# An antibody Fv against a HicB family antitoxin

The surface covered by the starting binder ran from an acidic turn across an aromatic strand to the side of a helix, with a contact to the target's basic tail. The target was a type II toxin-antitoxin system HicB family antitoxin from a Dehalococcoidia bacterium, possibly just one domain of it.

Target sequence: MKGDNHAAVVEFKFRVVVEPDDDNFFAYCPDLLGLSTCGHTRNEALENMKDAATAYLRSLIKHRDPIPVGVITDIKLPKGLGTKSRSQSGRGSREEELVVATALS

Starting Fv: VH: EVKLLESGGGLVKPGGSLKLSCTASGIDFEEYRMSWVRQIPEKRLEWVASIDSNGDILYPDSVAGRFTISRDNVRNILYLQMSSLRSEDTALYYCARDPVMTYWGQGTLVTVSS VL: DIVMTQAAFSNPVTLGTSASISCRSTKSVLGGVIINNLYWYLQKPGQSPQLLIYQNSNRKSGVPNRFSSSGSGTDFTLRISRVEAEDVGVYYCAQMQSYLRTFGGGTKLEIK

Computed backbone of the complex, before any changes:
């Protein structure tokens, strides 16, 4: 049985914009092409975005596709050393910042 | 309750300019992204501009550099300034409330002909 | 640009039966691996378009549950069960990936 302690984790930080539409909320990521979600509440739309973005970014890693410009990455090693991450700040009236994490396989 | 009313359409010669307006009522206008969509008679719909609540703007390549979308959040008016007009810009122009174009106006007709 | 393709006419249907309208895109409209950015609108004669379905799986409030959309990626089908006379009009599919939007050419629903 393989131990789990050896997997590195990558974290991604990216902007999310949430827009209302009557009694629903729509979320999209300016830096993640084609990624949008909806929900009946702001929080539901954001939680759905976390799920969709995790799957999207995991697919990019699996296929060795480039990470889009504007997404901040930070690789967390099992013990000790991390790489320096780029940070991005900027905020419109409806922007939020999401962080998602996935194991490197 | 939500009403979007377009105006400013008309007949114009190729190379001319025209400014369209859309007056919104029954919504908190400044909160919403807004779009212009055109319908060429008996043909498909074509999106031509959007502007979000922060004033961030998107255009397709077909109108980039010729059309300018803007908004007046005090008067609740959406604008489309069109310049360098061509015969293929002839269409019925709708304004729509985004993000999924839930509400549409009745449209204002722009005819570009010599 | 992503081109959306529809047949200009549906097969004519009898009132009370089902209709299907197909839409095909030149590129996948699946955002990430979960969300299809596909939309359906109805334009009744003399009216502006009205939203029926957003992101393939969600009916707009007030749209009857006899309207549904299925498919993923590049191939989508709008089904209308128990077709009624007021369903007559032109049905447009659209994609709105990153708010860059394109519409299909529309499919006219015909009743026998």
């Amino acid at each position: 049985m393989k131990g789990d302690n050896h997997a590195a984790v990558v974290e991604f930080k990216f902007r999310v914009v949430v827009e209302p539409d009557d009694d629903n909320f729509f979320a999209y990521c300016p830096d993640l092409l084609g990624l949008s979600t909806c929900g009946h509440t702001r929080n539901e739309a954001l939680e759905n975005m976390k799920d969709a973005a995790t799957a999207y970014l995991r697919s990019l890693i699996k296929h060795r596709d480039p990470i889009p410009v504007g997404v901040i990455t930070d690789i967390k090693l099992p013990k000790g050393l991390g790489t320096k991450s780029r940070s991005q700040s900027g905020r419109g009236s409806r922007e939020e910042e999401l962080v998602v994490a996935t194991a490197l396989s | 309750e939500v009403k979007l009313l377009e105006s400013g359409g008309g007949l114009v010669k190729p190379g001319g300019s025209l400014k369209l307006s859309c007056t919104a009522s029954g919504i908190d206008f400044e909160e919403y992204r807004m779009s212009w969509v055109r319908q060429i008679p008996e043909k498909r719909l074509e999106w031509v501009a959007s502007i979000d609540s922060n004033g961030d703007i998107l255009y397709p390549d077909s109108v980039a550099g010729r059309f300018t979308i803007s908004r007046d959040n005090v008067r609740n008016i959406l604008y489309l300034q069109m310049s360098s007009l061509r015969s293929e810009d002839t269409a019925l122009y709708y304004c729509a409330r985004d993000p999924v174009m839930t509400y549409w106006g009745q449209g204002t007709l722009v005819t570009v002909s010599s | 640009d992503i081109v959306m393709t529809q047949a200009a006419f549906s097969n004519p249907v009898t009132l009370g039966t089902s209709a299907s309208i197909s839409c095909r895109s030149t590129k996948s409209v699946l955002g990430g691996v979960i969300i299809n950015n596909l939309y359906w609108y109805l334009q009744k004669p003399g009216q502006s378009p009205q939203l029926l379905i957003y992101q393939n799986s969600n009916r707009k409030s007030g749209v009857p549950n006899r309207f549904s959309s299925s498919g993923s990626g590049t191939d989508f089908t709008l089904r209308i069960s128990r077709v009624e006379a007021e369903d007559v009009g032109v049905y447009y599919c659209a994609q709105m990936q990153s708010y860059l939007r394109t519409f299909g050419g529309g499919t006219k629903l015909e009743i026998k």

Every structure and binding outcome here was computed, and none was measured. The prefixes H: and L: mark the binder's heavy and light chains, each numbered sequentially, and unprefixed residues belong to the target. Each variant was built on the running best and compared with it.

## 1. L:p.Arg101Trp

L:Arg101, in CDR-L3, had no lasting contact with the target. When it became tryptophan, predicted affinity fell sharply, and the starting design stayed. The variant could not be placed reliably on the target, so contacts offered no explanation. The bulky indole may have disturbed the neighbouring loops.

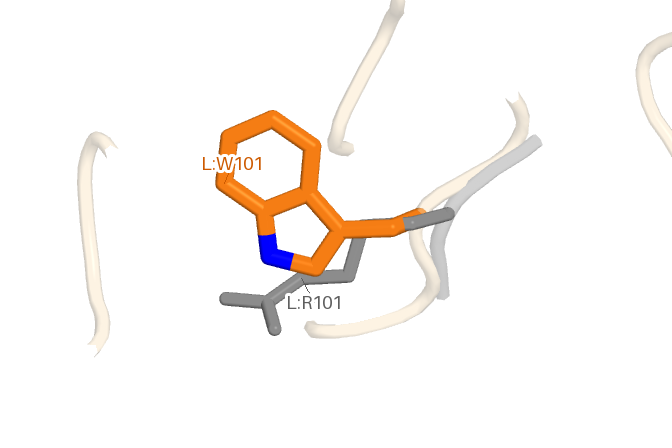
L:p.Arg101Trp overlaid on the earlier pose, with the old side chain gray, the new one orange and no target residue (blue elsewhere) near enough to draw. These views use one predicted model apiece and draw its polar contacts as dashes; the text counts only contacts that most of the models share.

## 2. H:p.Leu58Arg

H:Leu58, in CDR-H2, did not engage the target. The verdict on arginine here was essentially unchanged predicted binding, and it was not kept. It found no partner either, which probably explains the indifference, although L:Tyr99 lost its contact with Tyr28.

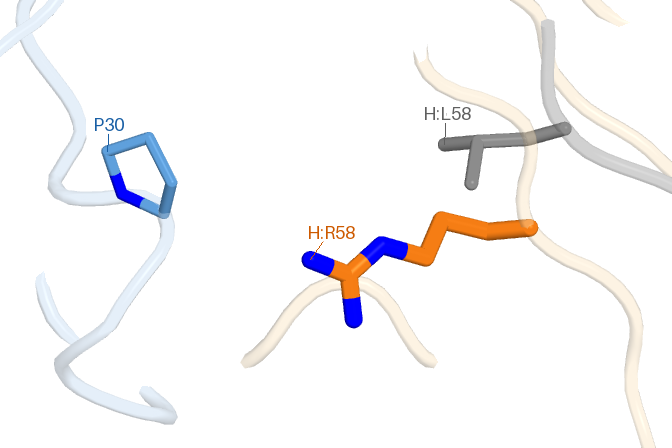
H:p.Leu58Arg, shown with Pro30.

## 3. H:p.Glu31Asp, H:p.Asn54Asp and L:p.Val33Pro

H:Glu31 formed a salt bridge with Arg94, H:Asn54 brushed Gly92 to Arg94, and L:Val33 lay against Ala55. With all three replaced, the target was predicted to be held about equally tightly, and the set was dropped. H:Asp31 kept the bridge, H:Asp54 stayed peripheral and L:Pro33 rested on Ala52, apparently exchanging like for like.

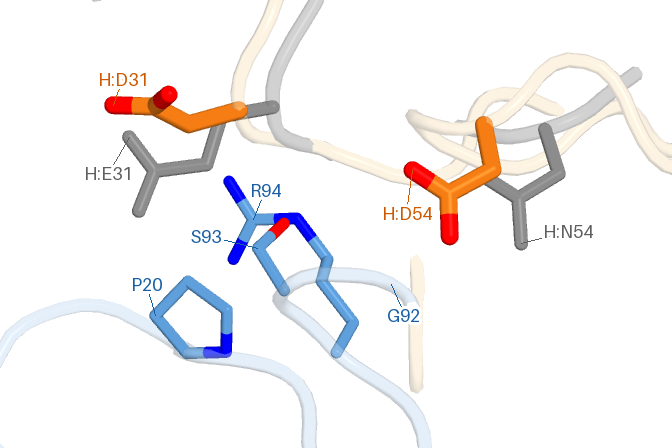
H:p.Asn54Asp and H:p.Glu31Asp with Pro20, Gly92, Ser93 and Arg94.

## 4. L:p.Val33Ile

L:Val33 met the helix at Ala55. When it was enlarged to isoleucine, predicted affinity held steady, so valine stayed. Isoleucine touched the same alanine, suggesting that the extra carbon had little more to bury.

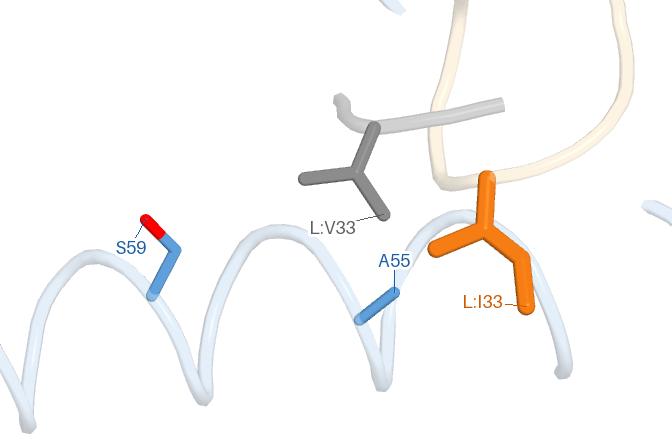
L:p.Val33Ile beside Ala55 and Ser59.

## 5. H:p.Asp98Gly

H:Asp98, in CDR-H3, grazed Asp21. The verdict on glycine was improved predicted binding, and this variant became the running best. Glycine also only grazed Asp21, but H:Tyr32 settled against that residue and H:Ser53 hydrogen-bonded to the Ser93 backbone. The H:Glu31–Arg94 and H:Arg97–Asp21 salt bridges were lost. Removing a carboxylate beside the acidic turn probably eased repulsion, and glycine may also have let the loop adjust.

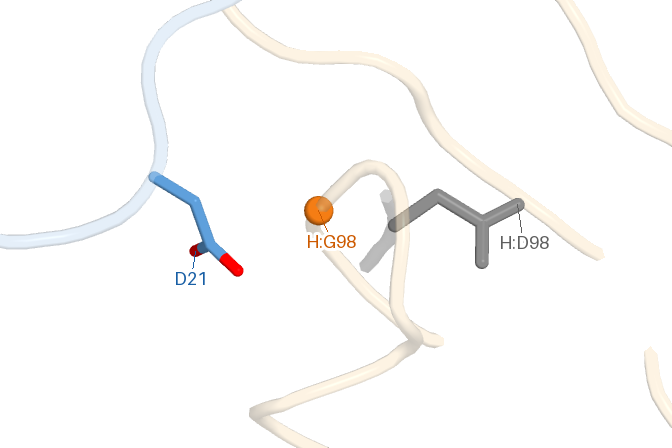
H:p.Asp98Gly next to Asp21.

## 6. H:p.Arg33Phe

H:Arg33, in CDR-H1, made a salt bridge with Glu19 and a hydrogen bond to Tyr28. With phenylalanine there, the target was predicted to be held far more weakly, and arginine was retained. The binder moved, the ring lay against Tyr28, and the residue bonded to Glu19 only through its own backbone. Aromatic packing seemingly could not replace a guanidinium group that satisfied both partners.

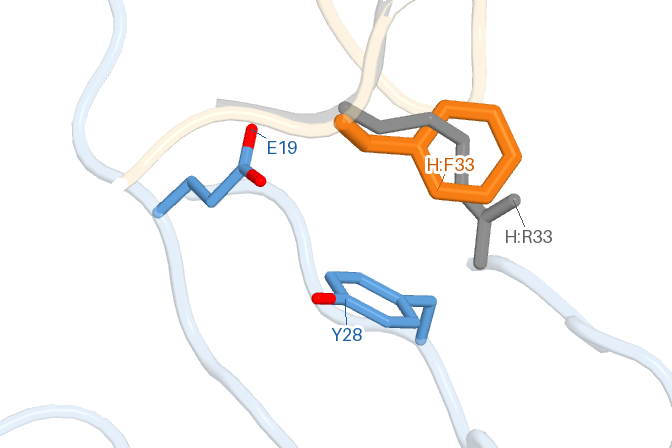
H:p.Arg33Phe with Glu19 and Tyr28, the old binder overlaid on the new pose.

## 7. H:p.Asp52Leu, H:p.Val100Lys and L:p.Ile34Tyr

H:Asp52 lightly touched Glu19, Tyr28 and Ser93, H:Val100 sat on Phe26, and L:Ile34 skimmed Ala55. With these three mutations, predicted affinity fell, and the variant was set aside. H:Lys100 formed a salt bridge with Asp21, but H:Leu52 remained marginal and L:Tyr34 found no partner. H:Arg33 lost its bond to Tyr28, perhaps because the nearby aspartate had helped to orient it, though no single mutation could be blamed.

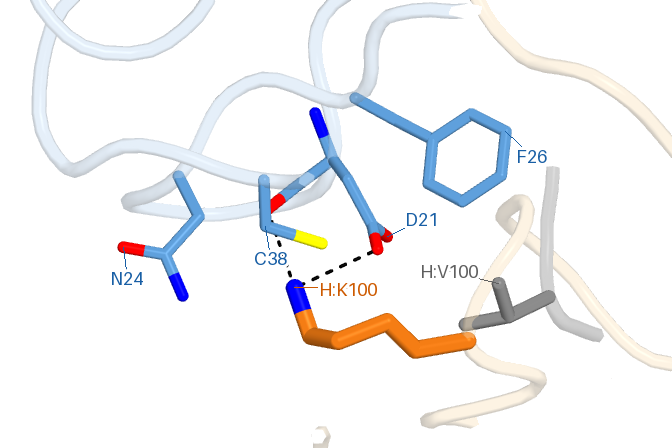
H:p.Val100Lys among Asp21, Asn24, Phe26 and Cys38.

## 8. H:p.Tyr32Phe, H:p.Arg33His and H:p.Thr102Ile

H:Tyr32 lay against Pro20 and Asp21, H:Arg33 held Glu19 and Tyr28, and H:Thr102 hydrogen-bonded to Asp21. The verdict on replacing them was greatly reduced predicted binding, so the running best stood. No dependable complex emerged to inspect. Losing the arginine fitted the result of variant 6, but two hydroxyls had been removed as well.

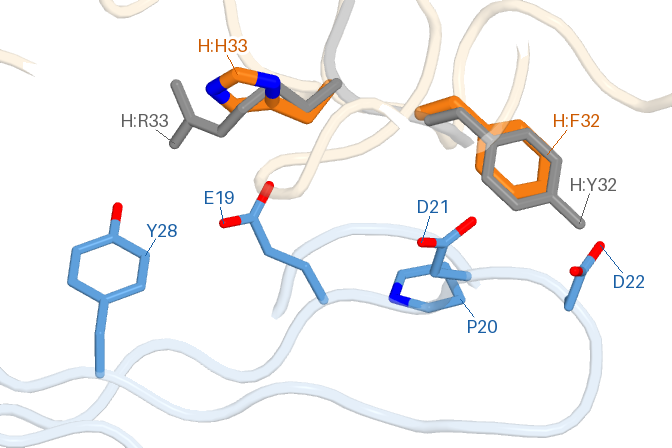
H:p.Tyr32Phe and H:p.Arg33His overlaid on the earlier pose, with Glu19, Pro20, Asp21, Asp22 and Tyr28.

## 9. H:p.Glu31Asp, H:p.Val100Lys and L:p.Ile34Tyr

H:Glu31 now rested against Arg91 and Gly92, H:Val100 sat on Phe26, and L:Ile34 skimmed Ala55. With this combination, the target was predicted to be held more tightly, and all three mutations entered the running best.

H:Asp31 gained a salt bridge with Arg91. H:Lys100 paired with Asp21 while keeping the Phe26 contact, as suits a hydrocarbon chain with a charged tip. L:Tyr34 lay against Ala52 and hydrogen-bonded to its backbone. These gains apparently outweighed lost hydrogen bonds, including H:Thr102 to Asp21. The last two mutations had also been in variant 7, so the difference lay in keeping H:Asp52, gaining H:Asp31, or both.

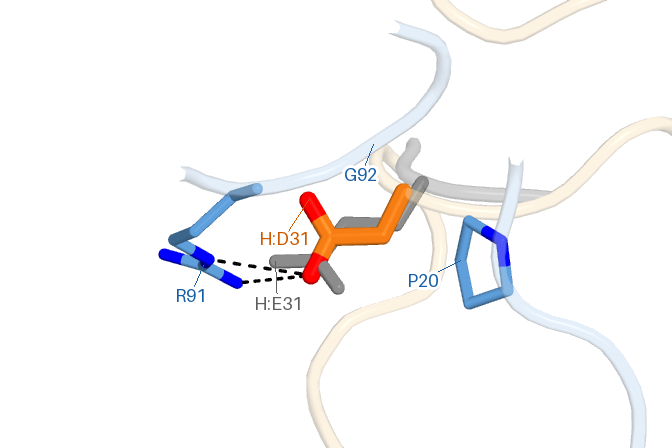
H:p.Glu31Asp with Pro20, Arg91 and Gly92.

## 10. L:p.Ile35Asn

L:Ile35, in CDR-L1, made glancing contacts with Gly34 to Thr37 and with Ala52. When it became asparagine, predicted affinity fell, and isoleucine stayed. Asparagine no longer reached Thr37 or Ala52, and its neighbour L:Tyr34 lost its hold on Ala52, while new hydrogen bonds formed to Ser36 elsewhere. The hydrophobic side chain had probably braced the loop against the helix.

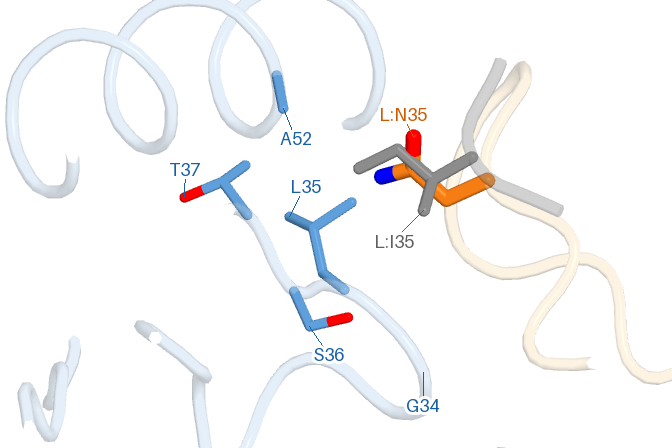
L:p.Ile35Asn with Gly34, Leu35, Ser36, Thr37 and Ala52.

## 11. H:p.Ser53Gly, H:p.Tyr103Asn and L:p.Gly31Glu

H:Ser53 touched Gly92 and bonded to the Ser93 backbone, H:Tyr103 hydrogen-bonded to Asp22, and L:Gly31 brushed Gly34 and Leu35. The verdict on this set was much weaker predicted binding, and it was discarded. L:Glu31 gained contacts with Leu35 and the Ser36 backbone, but both shortened heavy-chain residues let go. H:Asp28 and H:Asp31 also lost Arg91, the latter turning to Arg94. Together, these losses likely outweighed the gain.

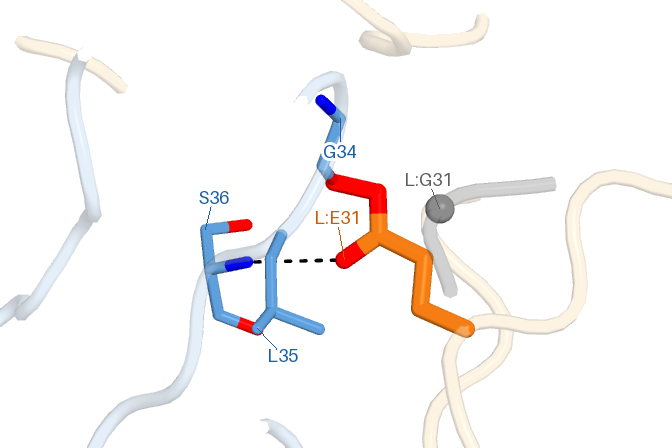
L:p.Gly31Glu beside Gly34, Leu35 and Ser36.

## 12. H:p.Pro99Ala, H:p.Thr102Ser and L:p.Gly31Gln

H:Pro99 nestled among Glu19, Asp21 and Phe26, H:Thr102 grazed Asp21 and Asp22, and L:Gly31 brushed Gly34 and Leu35. With all three mutated, the target was predicted to be held far more weakly, and none was kept. H:Ala99 retained Phe26, H:Ser102 bonded to Asp22, and L:Gln31 bonded to the Gly34 and Ser36 backbone. However, the binder was displaced, Arg91 bridges broke, and H:Asp52 came close to the similarly charged Glu19. Losing proline's rigidity or crowding the glycine site could each have contributed.

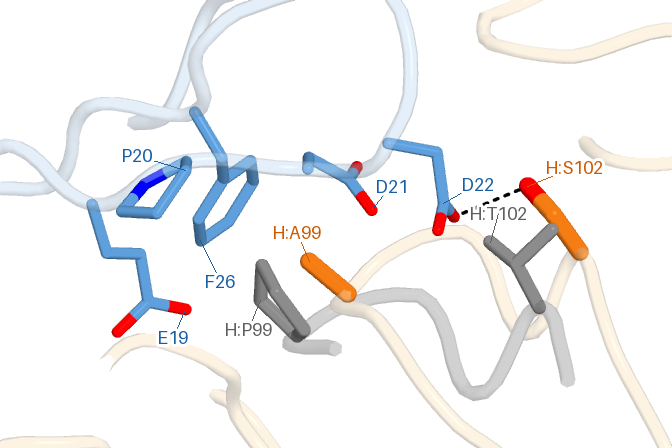
H:p.Pro99Ala and H:p.Thr102Ser with Glu19, Pro20, Asp21, Asp22 and Phe26.

## 13. H:p.Arg33Phe, H:p.Pro99Ala and L:p.Met96Thr

H:Arg33 and H:Pro99 both contacted Glu19, along with Tyr28 and Phe26 respectively, while L:Met96 stood clear of the target. After these mutations, predicted affinity dropped steeply, leaving the running best in place. In an altered pose, H:Phe33 and H:Ala99 bonded to Glu19 through their backbones, and L:Thr96 stayed clear. The arginine mutation, already costly alone, may have been enough to explain this.

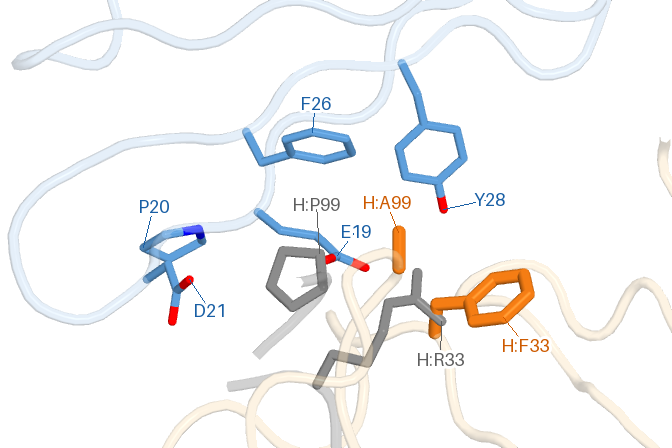
H:p.Pro99Ala and H:p.Arg33Phe with Glu19, Pro20, Asp21, Phe26 and Tyr28.

## 14. H:p.Pro99Ala, L:p.Gly31Gln and L:p.Met96Thr

H:Pro99 lay among Glu19, Asp21 and Phe26, L:Gly31 was near Gly34 and Leu35, and L:Met96 made no contact. The verdict on this trio was greatly reduced predicted binding, and it went no further. L:Gln31 again bonded to target backbone, and L:Thr96 grazed Gly34 and Ser36, but the binder moved and Arg91 bridges broke. The resemblance to variant 12 pointed to the shared alanine or glutamine without separating them.

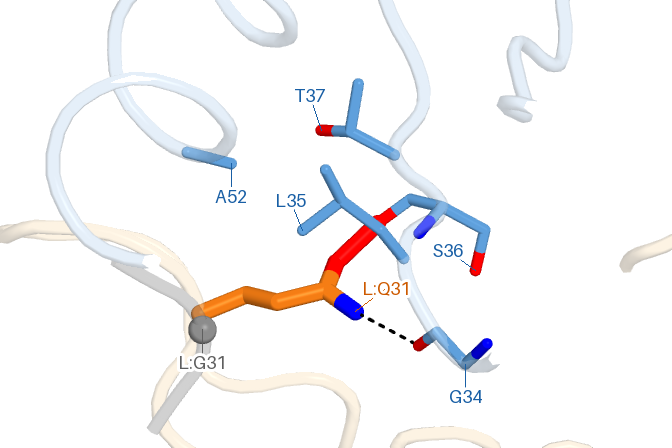
L:p.Gly31Gln with Gly34, Leu35, Ser36, Thr37 and Ala52, the old binder overlaid on the new pose.

## 15. H:p.Asp52Ser, L:p.Tyr54Lys and L:p.Lys60Pro

H:Asp52 skimmed Ser93, the framework residue L:Tyr54 rested on Cys38, and L:Lys60 formed a salt bridge with Asp22. With these replaced, the target was predicted to be held much more weakly, and the variant was dropped. H:Ser52 only brushed Glu19, L:Lys54 only brushed Asn24, and L:Pro60 touched nothing. H:Tyr103 also lost its bond to Asp22, so a loosened grip on the acidic turn was a plausible cause.

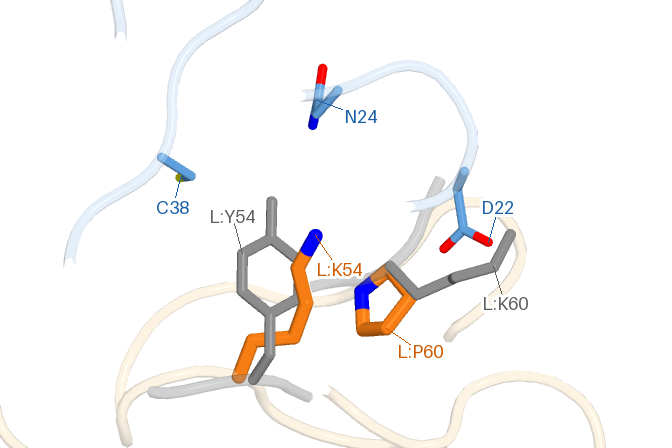
L:p.Tyr54Lys and L:p.Lys60Pro with Asp22, Asn24 and Cys38.

## 16. L:p.Ser61Arg

L:Ser61, in CDR-L2, had no regular partner on the target. When it became arginine, predicted affinity held steady, and serine stayed. The arginine formed a salt bridge with Asp23, but L:Lys60 lost its own with Asp22, so one ion pair apparently just replaced another.

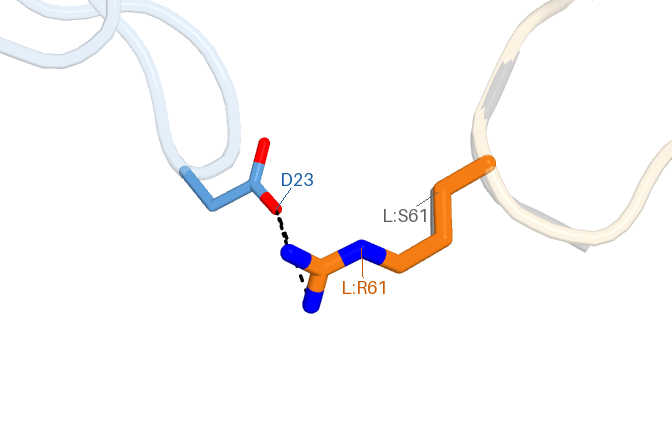
L:p.Ser61Arg beside Asp23.

## 17. H:p.Lys100Arg

H:Lys100 lay against Phe26 and paired with Asp21. The verdict on arginine was much the same predicted binding, and lysine was retained. Arginine kept both interactions, reached Cys38 and added a backbone hydrogen bond to Asp21, while L:Gln97 lost its backbone bond to Gly34. Either long cation seemed to suit this site.

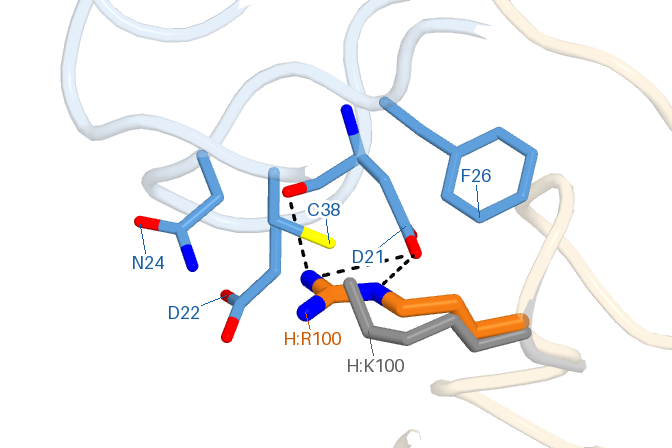
H:p.Lys100Arg among Asp21, Asp22, Asn24, Phe26 and Cys38.

## 18. H:p.Asn54Asp, L:p.Ile35Arg and L:p.Asn37Ser

H:Asn54 and L:Asn37 hydrogen-bonded to the backbone of Ser93 and Gly34 respectively, and L:Ile35 lightly touched Gly34 to Thr37 and Ala52. With the three mutations, the target was predicted to be held far more weakly, and they were not adopted. The binder was repositioned, H:Asp54 lay against Arg94, and both light-chain residues lost contact. Since H:p.Asn54Asp had been tolerated in variant 3, albeit in another background, the CDR-L1 mutations were the likelier cause.

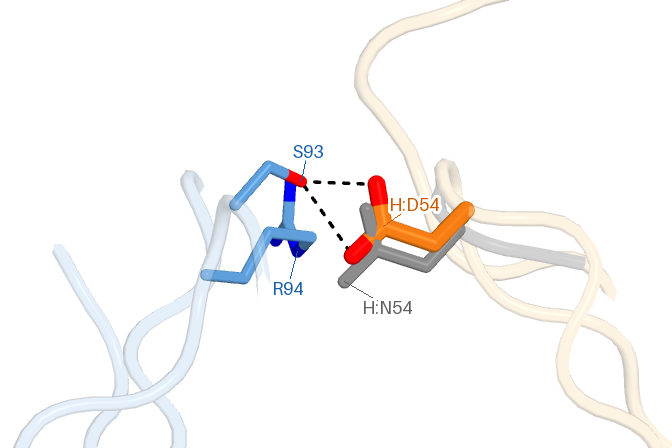
H:p.Asn54Asp with Ser93 and Arg94.

## The best design and what the target wants

Variant 9 was the best overall, carrying H:p.Glu31Asp, H:p.Asp98Gly, H:p.Val100Lys and L:p.Ile34Tyr. It was predicted to bind far better than the starting Fv, with moderate confidence in the modelled interface.

Final Fv: VH: EVKLLESGGGLVKPGGSLKLSCTASGIDFEDYRMSWVRQIPEKRLEWVASIDSNGDILYPDSVAGRFTISRDNVRNILYLQMSSLRSEDTALYYCARGPKMTYWGQGTLVTVSS VL: DIVMTQAAFSNPVTLGTSASISCRSTKSVLGGVYINNLYWYLQKPGQSPQLLIYQNSNRKSGVPNRFSSSGSGTDFTLRISRVEAEDVGVYYCAQMQSYLRTFGGGTKLEIK

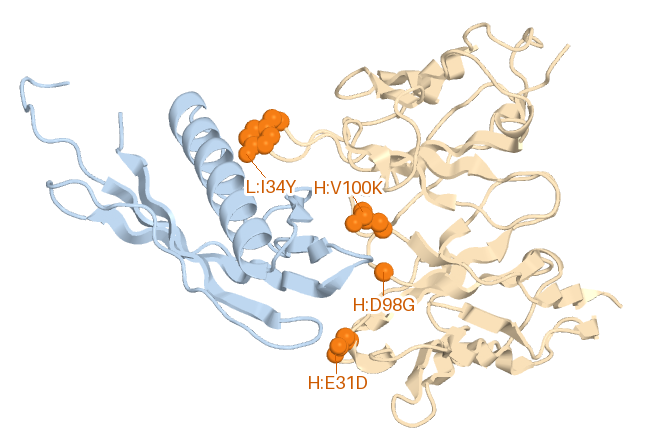
The final complex, with the target pale blue, the binder pale orange and the side chains that differ from the start as orange spheres.

The predictions favored positive charge and hydrogen-bond donors around the acidic turn: arginine at H:33 for Glu19 and Tyr28, lysine or arginine at H:100 for Asp21 and Phe26, and H:Tyr103 and L:Lys60 for Asp22. Glycine was preferred to aspartate at H:98. The basic tail was met with the opposite charge, as H:Asp28, H:Glu30 and H:Asp31 gathered around Arg91, while H:Ser53 and H:Asn54 bonded to the Ser93 backbone.

On the helix side, the predictions favored hydrophobic contact from valine or isoleucine at L:33 and isoleucine at L:35. The best design also used L:Tyr34 on Ala52, L:Tyr54 on Cys38, and L:Asn37, L:Gln55 and L:Gln97 along the Gly34 to Ser36 backbone.

The clearest things to avoid were phenylalanine at H:33, asparagine at L:35 and tryptophan at L:101, each predicted to weaken binding on its own. Replacing H:Pro99 or L:Gly31 always accompanied a large predicted loss, though neither was tested alone. New contacts brought no predicted benefit when they pulled the binder off its existing anchors.